The target, a BrnT family toxin from Acidobacteriota: MRFNYDKAKSERLRKKRGVGFEEVRELFYGPYYLDQILDEPEQWVAIGWVGAQLYSVVYEERTDENGLYYHLVTLWKATKAERLKYEEHS

The starting binder, an antibody Fv: VH: QVQLQQWGAGLLKPSETLSLTCAVYGGSSSIEFASWIRQPPGKGLEWIGEIRPGGITTYNPSLKSRVTMSVDTSKNQFSLKVSSVTAADTAVYFCARTLGPSGRMDVWGKGTTVTVSS VL: QSVLTQPPSASGTPGQRVSISCSGSSSNIEDNFVWWYQQLPGTAPKLLIFPDKKRPSGVPDRFSGSKSGTSASLAISGLRSEDEADYYCAAWLSVRQITVFGTGTKVTVL

Computed backbone of the complex, before any changes:
Amino acid sequence: MRFNYDKAKSERLRKKRGVGFEEVRELFYGPYYLDQILDEPEQWVAIGWVGAQLYSVVYEERTDENGLYYHLVTLWKATKAERLKYEEHS
Amino acid sequence: QVQLQQWGAGLLKPSETLSLTCAVYGGSSSIEFASWIRQPPGKGLEWIGEIRPGGITTYNPSLKSRVTMSVDTSKNQFSLKVSSVTAADTAVYFCARTLGPSGRMDVWGKGTTVTVSS
Amino acid sequence: QSVLTQPPSASGTPGQRVSISCSGSSSNIEDNFVWWYQQLPGTAPKLLIFPDKKRPSGVPDRFSGSKSGTSASLAISGLRSEDEADYYCAAWLSVRQITVFGTGTKVTVL
Repeated sequence: MRFNYDKAKSERLRKKRGVGFEEVRELFYGPYYLDQILDEPEQWVAIGWVGAQLYSVVYEERTDENGLYYHLVTLWKATKAERLKYEEHS
Repeated sequence: QVQLQQWGAGLLKPSETLSLTCAVYGGSSSIEFASWIRQPPGKGLEWIGEIRPGGITTYNPSLKSRVTMSVDTSKNQFSLKVSSVTAADTAVYFCARTLGPSGRMDVWGKGTTVTVSS
Repeated sequence: QSVLTQPPSASGTPGQRVSISCSGSSSNIEDNFVWWYQQLPGTAPKLLIFPDKKRPSGVPDRFSGSKSGTSASLAISGLRSEDEADYYCAAWLSVRQITVFGTGTKVTVL
């Protein structure tokens, strides 16, 4: 998967929430819950493991000259409700 | 535009291993998500499995014990093997590109007819 | 594995509206994405509905999808002879990351 993101925001998120966008990409290589949260722009939330912690990441599907890529918008440690949602679909 | 070409042996005897290959052409991106689907004569579509980034595979639970999927990133190809075939495995086999992590299959191969003799 | 149930057939005359149901459960339809595929005779399936408001290239705007509760529906307005095909719903089950196809509906244009 090709990813794109704001590197400065990644550093702020790592400091505040435990991981940045570089680490959260691991989530897509394992089991994850997926939901669409906006129509315009089309935004998705994925809930899955980064190390031993569940995270939620918001991304957008975008296209450039080289095809499809994923713009990472924000992330947070999964809430209790999000963890229950993930476990319910396991 | 992305296109898929598929090939493999179309006539098998019971207990043999089915082996099919799909190659990705066109476009500027390598394959990252791909699926195999089959359709027995006169019947519906059955999803076989998906391969994801890092070579991670997920299989239809009813077929999991007999199915192996792999990717050759240097050739932009992905493959399906189904072991211990029977007449029930007679079908048209399709490869498909899965568009992103949402599971939708937006580009399909033309299909390969596989017949397992009785 | 769960099965998505579709009527085996549907029919209409040219210009009519035909709807195809896809019935499942909260675990496969309500909580997950549902896609629709058209299979013309002797051909590979073709994706009809992207998520959201966009259609894949070459899909007329008279095809529309909806989802409510444990059911999804494909509607074909202004039915034409070229719409005679098999139609499949499919759900992608989050976390398990498996796809489940519906049983299929043969649409006949009378």

Residues are numbered sequentially along each chain, not by an antibody scheme. Binder residues are labelled heavy or light. All structures were computed, so every effect on binding is a prediction, not a measurement.

The site centred on the target's Y32, Y33 and L34, where a loop ran into a strand. The light chain covered this stretch, W44 and the helix bearing Y86 and H89. The heavy chain reached target M1, F28, Y29, Y32, E61 and Y70. Each round made one swap in the working design, the best so far.

## Round 1: heavy R104H

With heavy R104H applied, predicted binding was greatly reduced. The arginine, in CDR-H3, had formed a salt bridge with target E61. Histidine is shorter and mostly uncharged, so it probably could not replace that pairing, although the variant could not be placed reliably on the target.

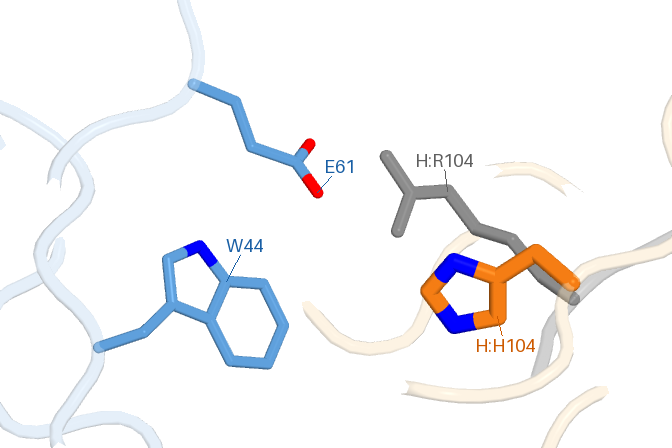
Heavy R104H laid onto the earlier pose, with the old side chain gray, the new one orange, and target W44 and E61 blue. Each close-up shows one of several predicted models, with close polar atoms joined by dashes; the text counts only contacts that most of the models share.

## Round 2: light F33M

Per the model, light F33M boosted affinity, and the swap was kept. In CDR-L1, phenylalanine had rested against target L34, D35, Q36 and W44. Methionine held all but L34, and heavy R104 gained a salt bridge to target E42. A flexible side chain may have fitted this surface better than a rigid ring.

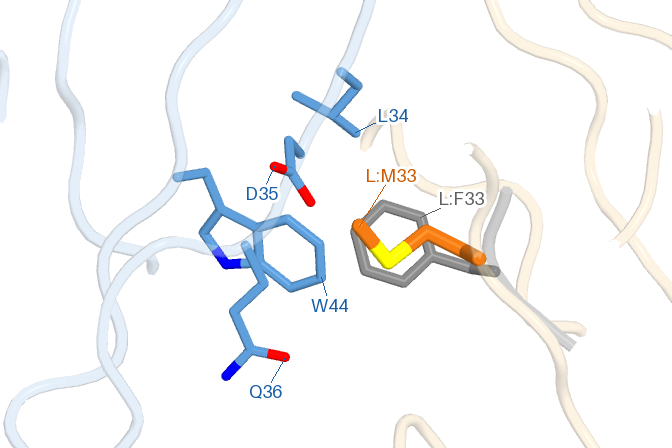
Light F33M beside target L34, D35, Q36 and W44.

## Round 3: light N32E

The light N32E variant was predicted to bind far less tightly than the working design. Asparagine had only grazed target H89. Glutamate lay against it, but its CDR-L1 neighbour, light D31, lost a hydrogen bond to H89. That loss may have outweighed the relief of light D31 no longer sitting near the like charge of target E88.

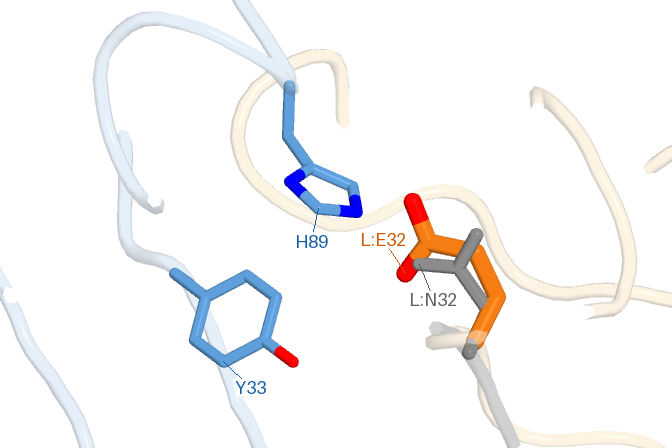
Light N32E with target Y33 and H89.

## Round 4: heavy E32M

Computed affinity for heavy E32M showed a steep decline from the working design. This CDR-H1 glutamate had touched target M1 and hydrogen-bonded to its backbone. Methionine has similar length but no carboxylate, which suggested that the polar tip mattered. The variant's pose was too uncertain to confirm this.

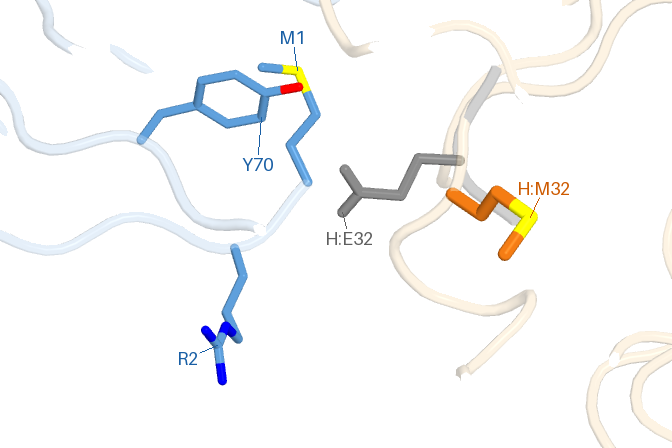
Heavy E32M near target M1, R2 and Y70.

## Round 5: heavy P53Y

With heavy P53Y, modelled binding went down. The CDR-H2 proline had nestled against target M1 and Y29, whereas tyrosine found no lasting partner. Heavy I56 picked up target Y29, but heavy R104 lost target E42 and light W92 lost target L34. The larger ring perhaps shifted how the whole Fv sat.

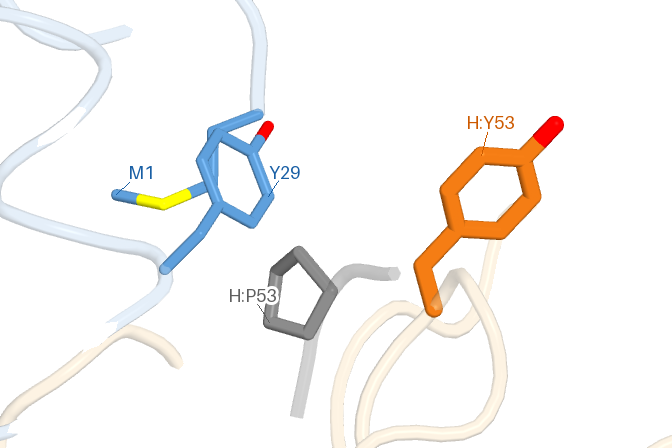
Heavy P53Y with target M1 and Y29.

## Round 6: light K53Q

In the light K53Q variant, the predicted association was much weaker than in the working design. The CDR-L2 lysine had only skimmed target D39, and glutamine was just as marginal at target E42, whose salt bridge with heavy R104 disappeared. Direct contacts explained little, but a positive charge may have helped near this acidic target loop.

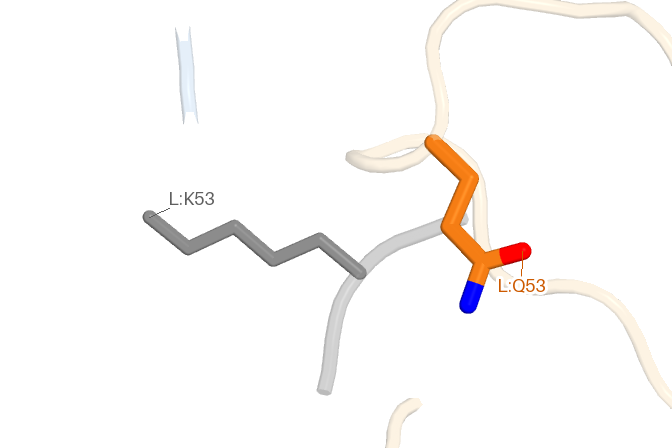
Light K53Q, with the old binder laid onto the new pose and no target residue close enough to draw.

## Round 7: light S94L

Once light S94L was applied, expected binding fell sharply. Serine, in CDR-L3, had lain against target Y33 and hydrogen-bonded to the backbone of L34. No dependable pose emerged for leucine. Its missing hydroxyl and its extra bulk were both plausible causes.

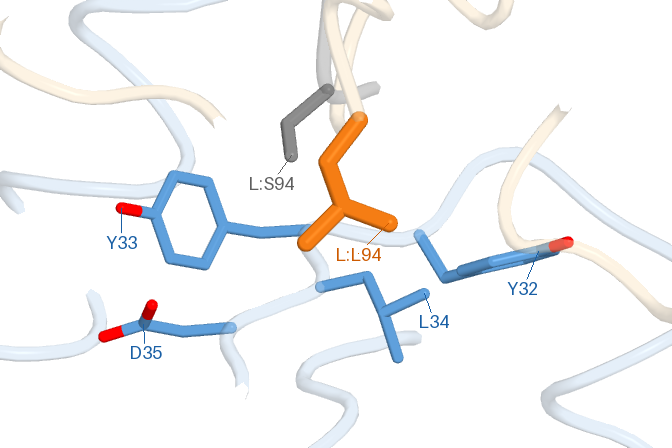
Light S94L laid onto the earlier pose, with target Y32, Y33, L34 and D35.

## Round 8: heavy F33E

According to the model, heavy F33E lowered affinity severely. The CDR-H1 ring had pressed against target M1, which glutamate scarcely reached. New contacts from heavy R52 to the backbone of target F28 and from heavy P101 to target Y59 did not compensate. A charge was probably a poor substitute for nonpolar surface beside methionine.

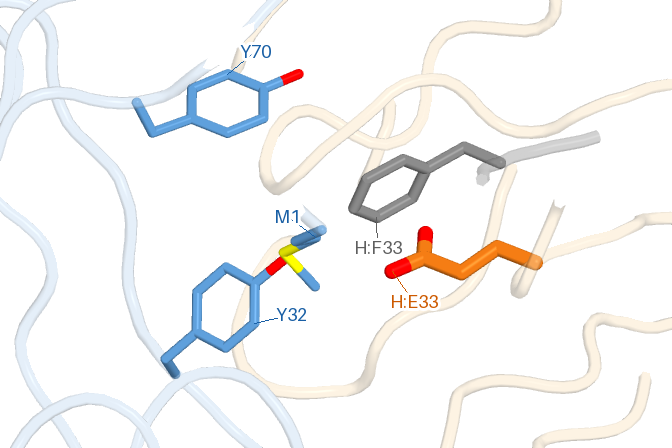
Heavy F33E among target M1, Y32 and Y70.

## Round 9: heavy E32A

The heavy E32A variant bound far less tightly than the working design in the prediction. Alanine gave up both the packing and the backbone hydrogen bond at target M1, though heavy I56 gained contact with target Y29. Since long and short nonpolar replacements both fared badly, the carboxylate was likely what counted.

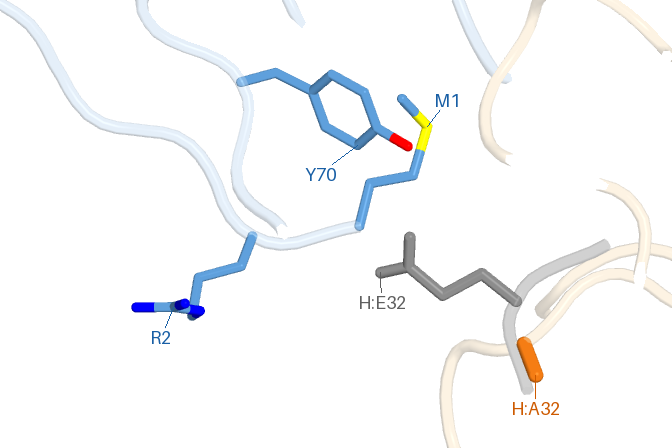
Heavy E32A near target M1, R2 and Y70.

## Round 10: light S94T

Predicted affinity for light S94T was an improvement, and the swap joined light F33M in the working design. Threonine preserved serine's contacts with target Y33 and L34, added a hydrogen bond to the Y32 backbone, and touched H89. Light D31 lost a backbone hydrogen bond with target Y33. Unlike leucine, threonine kept the hydroxyl and added only a methyl group, which apparently suited the space.

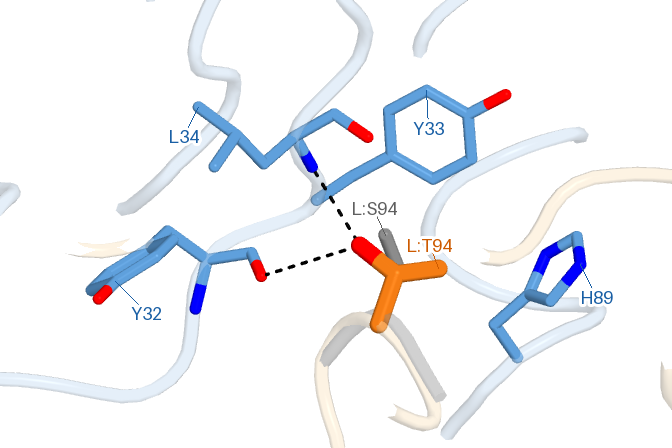
Light S94T with target Y32, Y33, L34 and H89.

## Round 11: heavy S28D

With heavy S28D, computed binding stayed about where it was, and the swap was not kept. The CDR-H1 serine had brushed target E65, N66 and G67, while aspartate sat more firmly against the last two. Closer contact with this loop seemed to offer little, perhaps because it brought a negative charge near target E65.

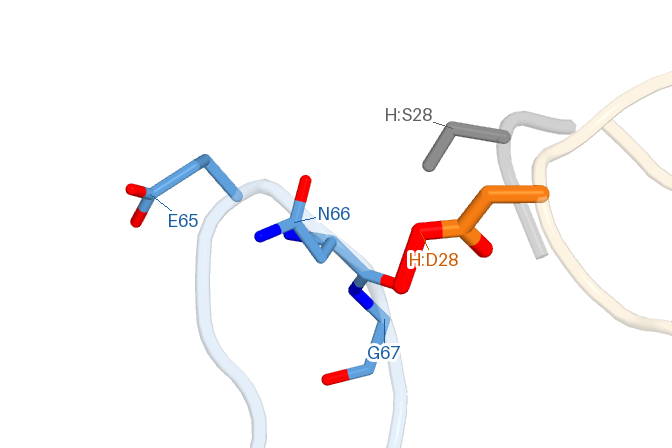
Heavy S28D beside target E65, N66 and G67.

## Round 12: light Q97M

In the light Q97M variant, the modelled hold on the target was stronger, and it became the working design. The CDR-L3 glutamine had contacted target Y32 and hydrogen-bonded to the G30 backbone. Methionine traded that bond for packing against target P31 as well as Y32, and heavy I56 gained target Y29. The proline and tyrosine rings plausibly favored a nonpolar partner.

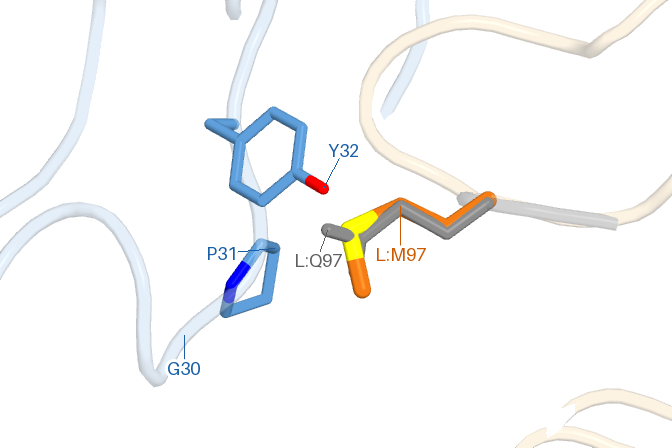
Light Q97M with target G30, P31 and Y32.

## Round 13: light V95L

With light V95L in place, predicted binding was much reduced. Both CDR-L3 residues made a backbone-to-backbone hydrogen bond with target Y32 and touched Y33, Y86 and H89. Leucine added packing at target P31 and Y32 but lost S90. Elsewhere, light T94 gained a hydrogen bond to the target Y32 backbone, and light D31 lost a salt bridge with target K85. The longer side chain may have disturbed the fit against the helix.

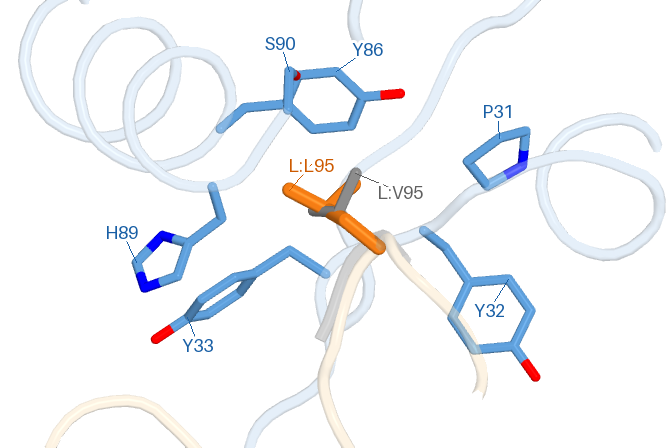
Light V95L among target P31, Y32, Y33, Y86, H89 and S90.

## Round 14: light W92V

Per the model, light W92V cut affinity sharply. The CDR-L3 tryptophan had covered target Y32 and L34, which valine was probably too small to reach. The contacts of heavy I56 with target Y29, light D31 with target K85 and light M97 with target P31 also vanished. Gains by heavy P101 at target M1 and light R96 at target S90 did not offset this.

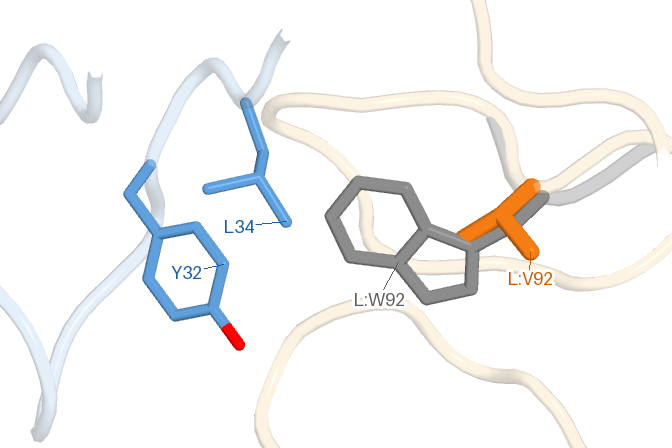
Light W92V with target Y32 and L34.

## Round 15: light M33F

The light M33F variant was predicted to bind far less tightly, so methionine stayed. Restoring phenylalanine recovered target L34 alongside D35 and W44, while heavy L99 gained target L68 and light T94 bonded to the target Y32 backbone. However, heavy P53, S102 and R104 lost their contacts with target M1, W44 and E42, respectively. As in round 2, the E42 salt bridge accompanied methionine, suggesting that this light position influenced how the heavy chain sat.

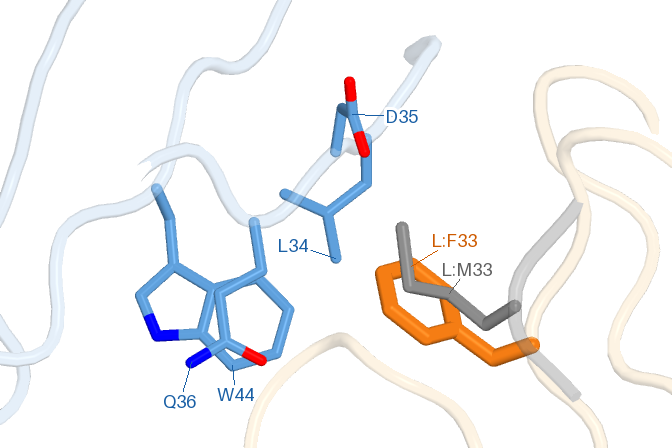
Light M33F beside target L34, D35, Q36 and W44.

## The resulting design

The best design carried light F33M/S94T/Q97M. It had a confidently modelled interface and was predicted to bind far better than the start.

Its sequence: VH: QVQLQQWGAGLLKPSETLSLTCAVYGGSSSIEFASWIRQPPGKGLEWIGEIRPGGITTYNPSLKSRVTMSVDTSKNQFSLKVSSVTAADTAVYFCARTLGPSGRMDVWGKGTTVTVSS VL: QSVLTQPPSASGTPGQRVSISCSGSSSNIEDNMVWWYQQLPGTAPKLLIFPDKKRPSGVPDRFSGSKSGTSASLAISGLRSEDEADYYCAAWLTVRMITVFGTGTKVTVL

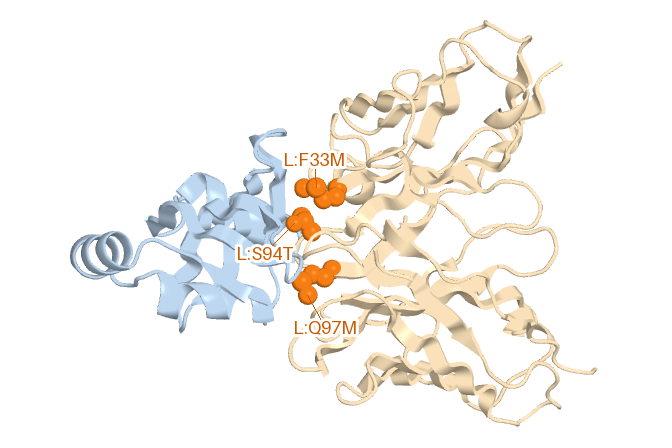
The whole final complex, with the target pale blue, the binder pale orange, and side chains that differ from the start as orange spheres.

Along the target's P31 to L34 stretch, the predictions favored a closely fitted CDR-L3: a large aromatic at light 92, a small hydroxyl-bearing threonine at light 94, compact valine at light 95 and nonpolar methionine at light 97. Against target D35 and W44, they preferred flexible methionine to phenylalanine at light 33.

Around target M1, they favored glutamate at heavy 32, phenylalanine at heavy 33 and proline at heavy 53. Near the acidic target residues D39, E42 and E61, they favored positive charge, supplied by heavy R104 and light K53. Heavy 28 accepted either serine or aspartate.

The predictions argued against removing those positive charges, making heavy 32 nonpolar, adding acids at light 32 or heavy 33, shrinking light 92, or placing leucine at light 94 or 95 or tyrosine at heavy 53.